User: The target is a phage protein from Staphylococcus.

Target sequence: MRFNQALVNEYLALVNDVNPIHNKIVPGQLVSQKMLLTISADAYQYCINYIKPILIDENIEFIEQSEHDIIAINDDGEIKIRISLTTKK

Starting binder: NAVEELLRRFGIIINFSANSDAEGESGKISRRAMLQLLLAIIFARDINELRSQGKSEEEVFEIIKEKAKKYGFSDDSARFAVKLNFLN

The two are predicted to dock like this:
Amino acid sequence: MRFNQALVNEYLALVNDVNPIHNKIVPGQLVSQKMLLTISADAYQYCINYIKPILIDENIEFIEQSEHDIIAINDDGEIKIRISLTTKK
Amino acid sequence: NAVEELLRRFGIIINFSANSDAEGESGKISRRAMLQLLLAIIFARDINELRSQGKSEEEVFEIIKEKAKKYGFSDDSARFAVKLNFLN
Repeated sequence: MRFNQALVNEYLALVNDVNPIHNKIVPGQLVSQKMLLTISADAYQYCINYIKPILIDENIEFIEQSEHDIIAINDDGEIKIRISLTTKK
Repeated sequence: NAVEELLRRFGIIINFSANSDAEGESGKISRRAMLQLLLAIIFARDINELRSQGKSEEEVFEIIKEKAKKYGFSDDSARFAVKLNFLN
């Protein structure tokens, strides 16, 4: 999937973010929100790690490495975001 | 910071690595974006289910608004959660 400038601009207006870096970089929370939607397990803790910036129009895939670990990765294999879940029982 | 306390109460931990900090000010997260993540965890499954039923954004908002009141969230927060979900 790709995050284009029009989508980024719509998101920035909703969250009132005026940081000019988002002419180039996708807001990490726009991507991590979409990753959270793919999680089917209930968790009492969500650890969201922003590792590297995601560029506008960069191709990103979400990979569920386990039922408790989801990454956003680019075509070069660079991990951008990791979401780790903590479930009890 | 009140929003950070709410994130902790709902079990949301946010980390920025040194590489993300090398992008200058990229480590800043707005209060609304923190609220976004909180509301996504609380309501996203309900919103997704209603969307799968073919409900419009406004129909979903009217339903989520009532559930949000039970959690003590305003109508504005409910609409924010729904709008963010419908971006995609």

Every structure and binding outcome discussed here is a computational prediction, not a measurement.

Does S17→V/R45→N/L84→E in the binder damage the interface?

Expert: Yes, predicted binding suffers badly. In the starting binder, strand residue S17 pairs with the backbone of target Y50, helical R45 forms a salt bridge with target D42, and L84 rests against target Y11 and L14. The variant has no reliable placement, so losing the bridge and putting a charge against hydrophobic residues are only possible causes. The starting design remains the incumbent.

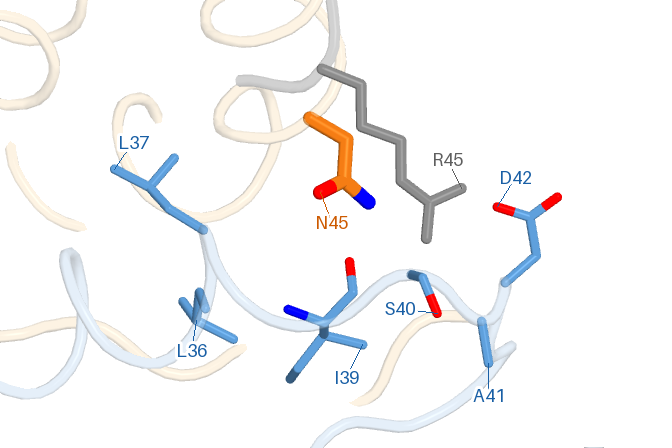
R45→N, overlaid on the earlier pose near target S40, A41 and D42, with the old side chain gray, the new one orange and target residues blue. Throughout, dashed lines are the polar contacts of just the one model drawn; the text follows the consensus of the predictions, so the two can differ.

User: What would you expect I29→T/L37→N/L84→S to do to binding?

Expert: Probably weaken it greatly, so the incumbent stays. Binder I29 lies against target Q29, L37 against target I48, and L84 against target Y11 and L14. Making all three polar plausibly removes too much hydrophobic surface, though no dependable bound structure emerges to confirm that.

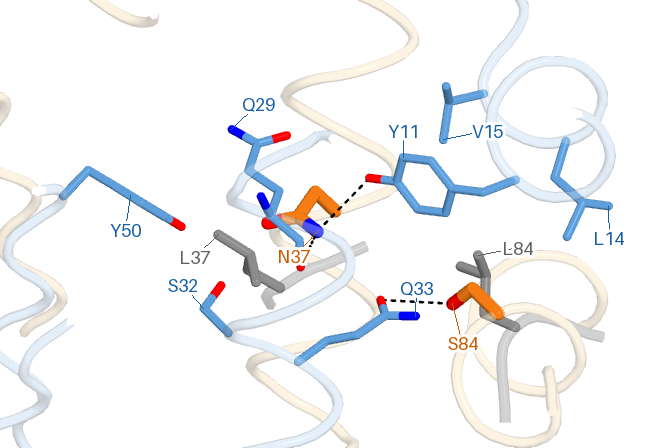
L37→N and L84→S near target Y11, L14, Q29 and Q33.

User: Would E23→G/R32→Q/N85→G outcompete the incumbent?

Expert: Yes, by a wide predicted margin, and it becomes the incumbent. In the binder's second helix, Q32 keeps the arginine's contact with target V15 but drops its hydrogen bond to target L14. Binder positions 23 and 85 only graze the target before and after. Elsewhere, binder G11 gains a backbone bond to target Y44, and I14 meets target I48. The glycines may let the binder settle differently, but no mutation can be credited alone.

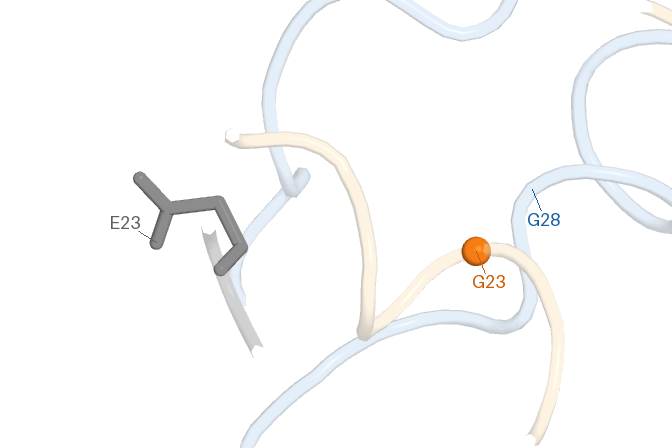
E23→G beside target G28, with the old binder overlaid on the new pose.

User: Give me a call on S17→K/E25→K/R45→K: keep, cut, or indifferent?

Expert: Keep; predicted binding improves, making this the incumbent. Binder K17 lays its long side chain along target C47 and N49 and makes backbone bonds to I48 and Y50. The strand pairing shifts register by two residues, so binder I13 now pairs with target Y44 and Y46 instead of Y46 and I48. Replacing binder E25 removes a negative charge near target D17, while K45 loses the arginine's hydrogen bond to target S40. Both the new register and reduced repulsion could contribute.

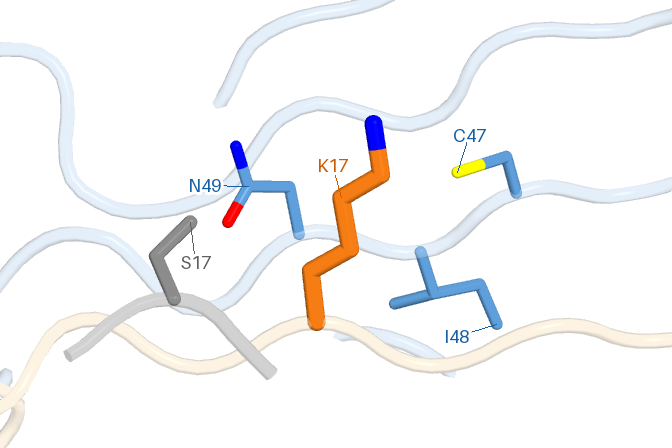
S17→K beside target C47, I48 and N49, with the old binder overlaid on the new pose.

User: Is I14→L/F16→D/A18→N an upgrade?

Expert: No, it's a predicted downgrade. All three sit in the binder's strand. F16 covers target I48 and Y50, whereas aspartate reaches only Y50. Binder position 14 moves from target Y46 to I48 and Y50, and N18 bonds to the backbone of target I51. The strand slips toward its original register, perhaps because aspartate is a poor partner for a hydrophobic patch.

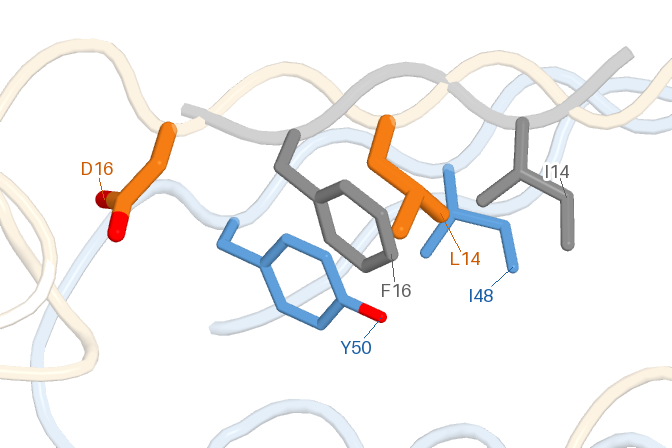
I14→L and F16→D beside target I48 and Y50, with the old binder overlaid on the new pose.

User: Would D21→L/G85→T/L87→A tighten or loosen the grip?

Expert: Loosen it, the prediction says. Binder loop position 21 stays peripheral, and T85 adds a backbone bond to target K34, but A87 loses the leucine's contact with target L7. The strand also drifts toward its old pairing, which these local changes don't readily explain.

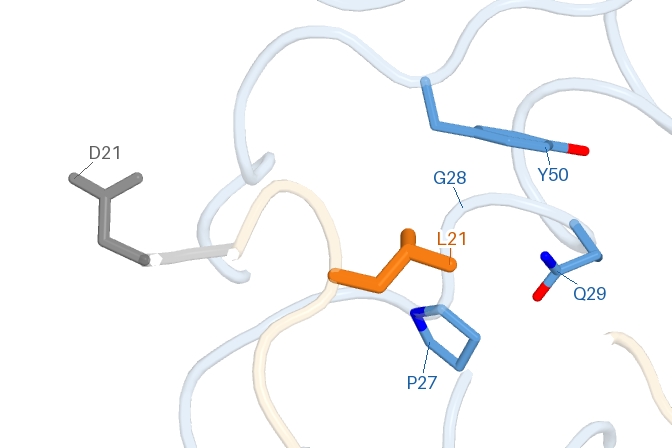
D21→L near target P27, G28, Q29 and Y50, with the old binder overlaid on the new pose.

User: Does I13→K/A18→N/S77→A harm the interface?

Expert: No, binding is predicted to hold, and the incumbent stays. Binder K13 keeps the backbone bonds to target Y44 and Y46, and its long side chain lies against Q45 as isoleucine does. Binder N18 gains a hydrogen bond to target N49, possibly offsetting N19's lost bonds to target Y50 and I51. Position 77 only brushes target L14 either way.

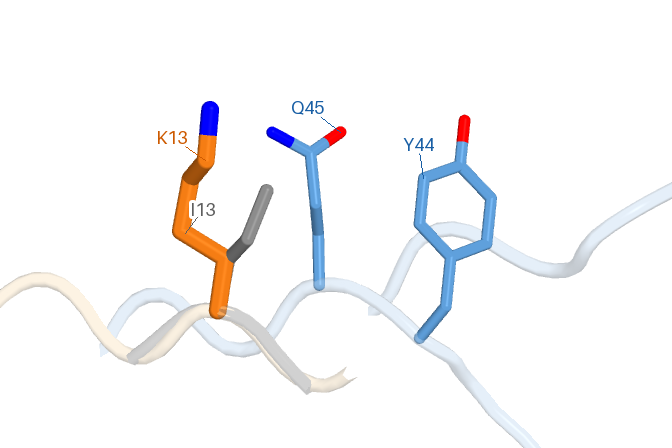
I13→K beside target Y44 and Q45.

User: What should A18→S/D21→A/I41→V do to binding strength?

Expert: Probably nothing, as modelled, so it isn't adopted. In the binder's second helix, valine reaches the same target residues as isoleucine, L36 and Y46, suggesting that a slightly smaller branched side chain suffices. Binder positions 18 and 21 remain at the fringe.

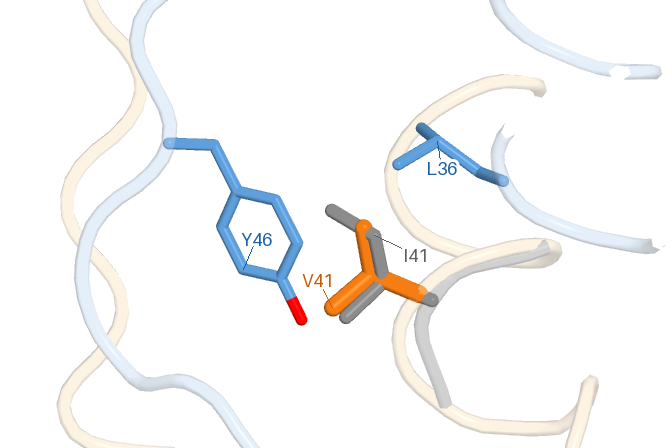
I41→V beside target L36 and Y46.

User: Would I13→L/K25→N/N48→D beat the incumbent to the target?

Expert: Plausibly not; they are predicted to be evenly matched, and the incumbent stays. Binder L13 preserves the strand pairing and the contact with target Q45. N25 reaches target G28 and Y50, where lysine has no steady partner, while binder D48 loses a hydrogen bond to the backbone of target L37. Gain and loss may cancel.

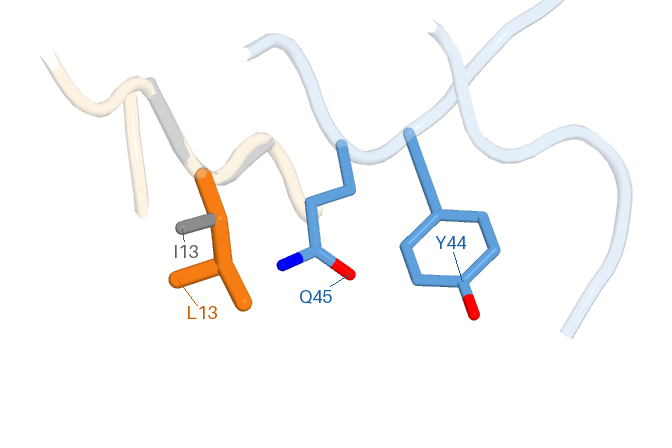
I13→L beside target Y44 and Q45.

User: Keep, cut, or indifferent on N15→W/K25→W/L84→S?

Expert: Indifferent; computed binding is flat, so nothing carries forward. Binder W15 retains its backbone bonds and adds contact with target Q45 and C47, while W25 reaches target Q29 and Y50. Binder S84 trades leucine's packing against target L30, Q33, K34 and L37 for a hydrogen bond to Q33. The tryptophans may compensate, so this doesn't show that serine alone is harmless.

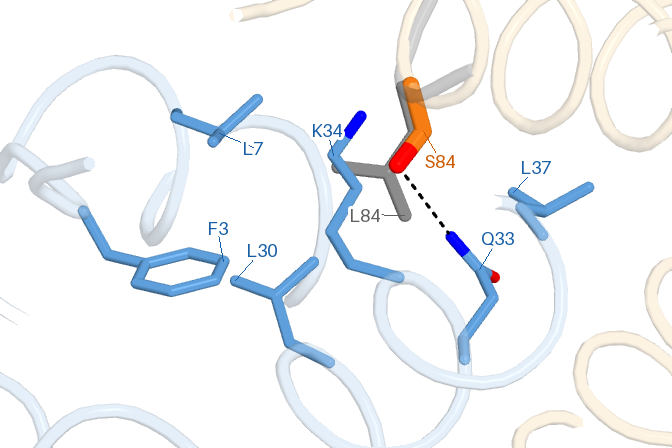
L84→S among target L30, Q33, K34 and L37.

User: Is F16→I/A18→V/N48→Y an upgrade over the incumbent?

Expert: No, it's a predicted sideways move and is left behind. Binder I16 keeps target Y50 but loses I48, while V18 adds its own contact with Y50. Binder Y48 leans on target S40 instead of bonding to target L37. Staying hydrophobic at 16 may be why this fares better than the aspartate variant.

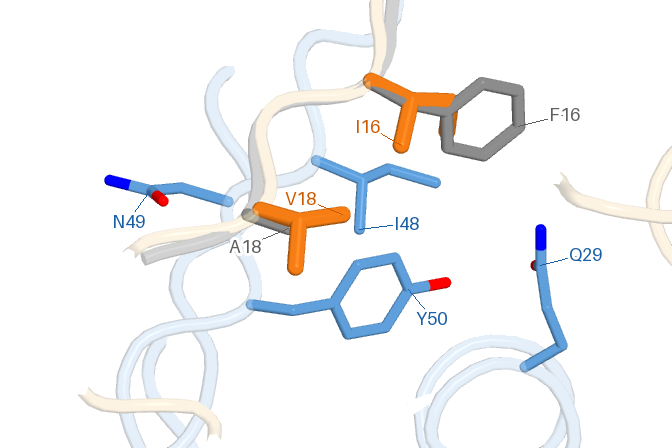
F16→I and A18→V near target I48, N49 and Y50.

User: Would G11→Q/S77→I/L87→W tighten or loosen the hold?

Expert: It is expected to loosen it. Binder Q11 forms backbone bonds with target Y44 and Y46, where glycine hardly engages. W87 keeps target L7 and adds R2 and N4, while position 77 stays marginal. However, the strand returns toward its old register, and binder I12 and I14 leave target Y46, which may outweigh the additions.

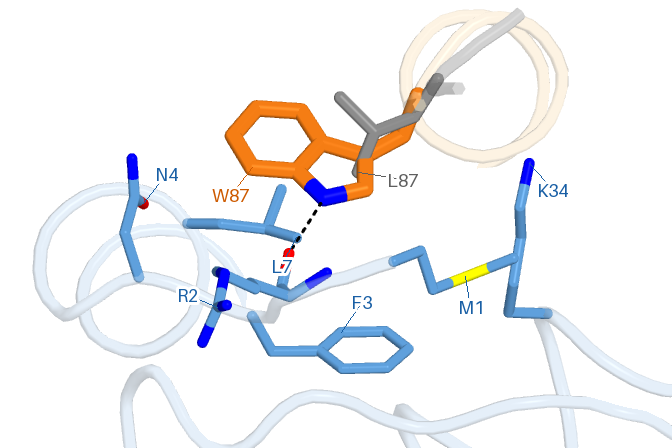
L87→W near target R2, N4, L7 and K34.

User: Does A2→L/Q36→E/L87→A damage the interface?

Expert: Yes, predicted binding suffers. Binder position 2 has no steady target contact, and E36 touches target L14 as glutamine does, though now with a charge beside that hydrophobic side chain. A87 again loses target L7, and the strand again slips. Both variants carrying L87→A fare worse, which is suggestive, but neither isolates it.

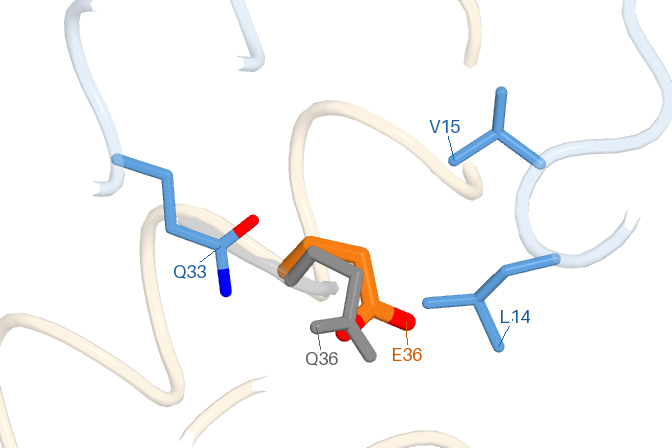
Q36→E near target L14, V15 and Q33.

User: What do you expect from G11→Y/I41→L/L84→W?

Expert: Weaker binding, by the prediction. Binder position 11 still only skims target Y44, and L41 keeps target L36 and Y46. In the binder's fourth helix, W84 extends beyond leucine's contacts to target M1, F3 and L7, while neighboring binder K83 stops packing against target E10. The ring may be too bulky, but the contacts don't clearly explain the decline.

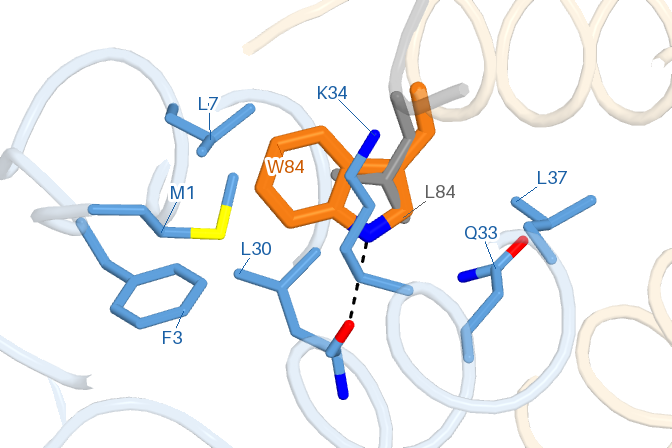
L84→W among target M1, F3, L7, L30 and L37.

User: Would I14→W/K17→S/L84→Q outcompete the incumbent?

Expert: No, it is predicted to lose heavily. Binder W14 gives up target Y46, and S17 leaves target C47 and N49 for I51 as the strand slides back. Binder Q84 keeps the backbone bond to target K34 but none of leucine's packing. Disturbing the strand and helix together may explain the size of the drop.

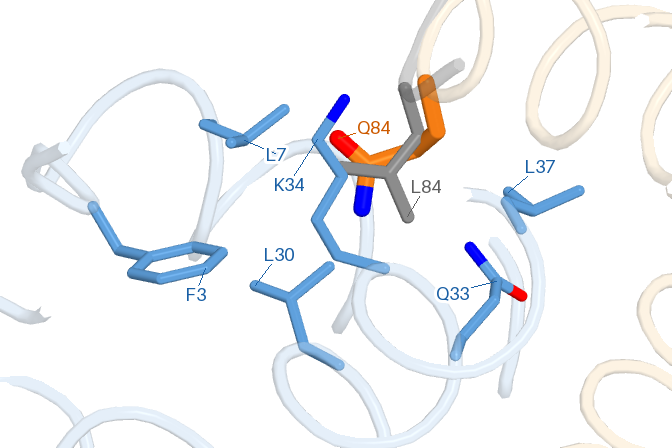
L84→Q among target L30, Q33, K34 and L37.

User: What's your call on G24→Y/Q32→I/Q36→N?

Expert: Indifferent; modelled binding is level, and the incumbent stays. In the binder's loop, Y24 reaches target Q29 and Y50, which glycine does not. I32 keeps the contact with target V15, while the shorter N36 pulls back from target L14, perhaps cancelling the tyrosine's contribution.

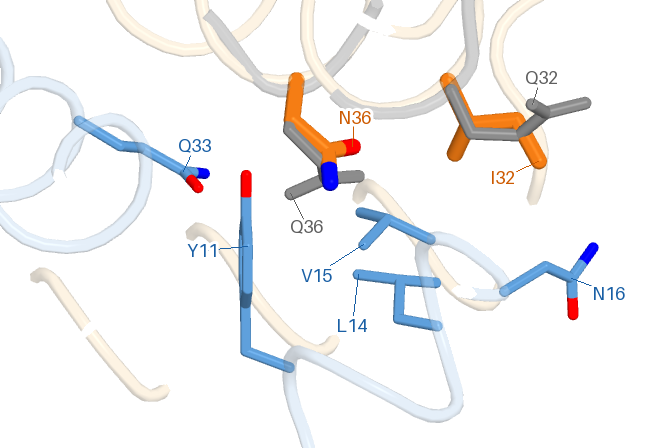
Q36→N and Q32→I near target Y11, L14, V15 and Q33.

User: Is K17→S/N19→L/G85→T an upgrade?

Expert: No, it computes as a downgrade. Binder N19 holds the end of the pairing through hydrogen bonds to target Y50 and I51. Leucine loses those, and S17 takes over that spot as the register reverts. Binder T85 adds a backbone bond to target K34, apparently too little to compensate.

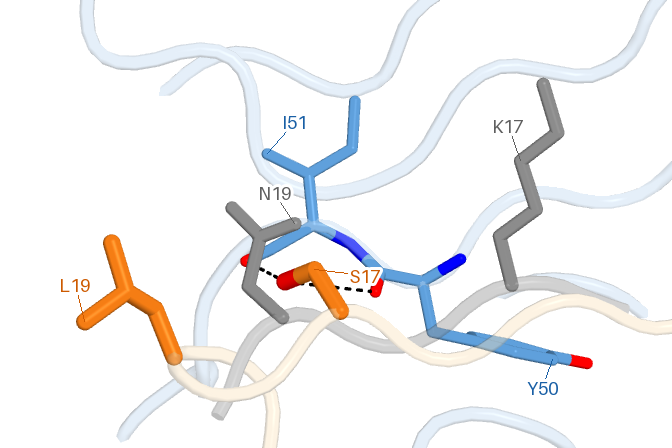
K17→S and N19→L beside target Y50 and I51, with the old binder overlaid on the new pose.

User: Which design comes out best?

Expert: The incumbent from step four, combining E23→G/R32→Q/N85→G with S17→K/E25→K/R45→K, is predicted to bind far better than the start.

Its sequence: NAVEELLRRFGIIINFKANSDAGGKSGKISRQAMLQLLLAIIFAKDINELRSQGKSEEEVFEIIKEKAKKYGFSDDSARFAVKLGFLN

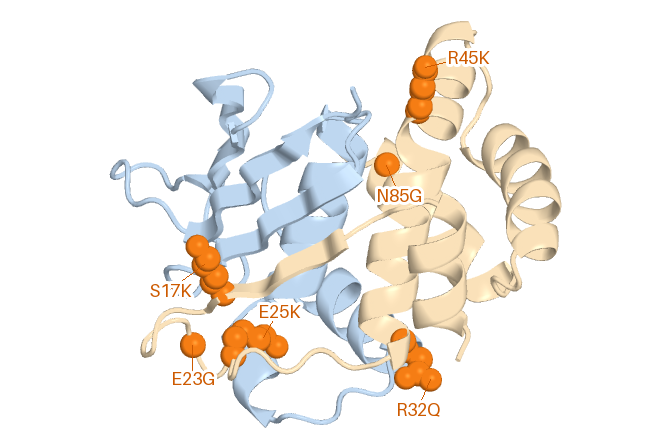
The final complex, with the target pale blue, the binder pale orange and side chains that differ from the start as orange spheres.

User: What does this target want from a binder?

Expert: The predictions favor a strand whose positions 13, 15, 17 and 19 pair with the backbone of target Y44, Y46, I48 and Y50. Binder positions 13 and 15 accept varied side chains, while K17 and N19 accompany the preferred register. Hydrophobic binder residues cover the target's strand, with I12 and I14 on Y46, and F16 on I48 and Y50.

They also favor hydrophobic packing on the target's helices: isoleucine or valine at binder 41 against target L36, binder F80 against target Y11 and L14, leucine at 84 against target L30 and L37, and leucine at 87 against target L7. Binder K83 adds a salt bridge to target E10.

Since the mutations come in groups, individual warnings are inferences. The predictions disfavor acidic residues at binder 16, 36 or 84, tryptophan at 14 or 84, alanine at 87, and above all changes that return the strand to its original register, even when they add contacts.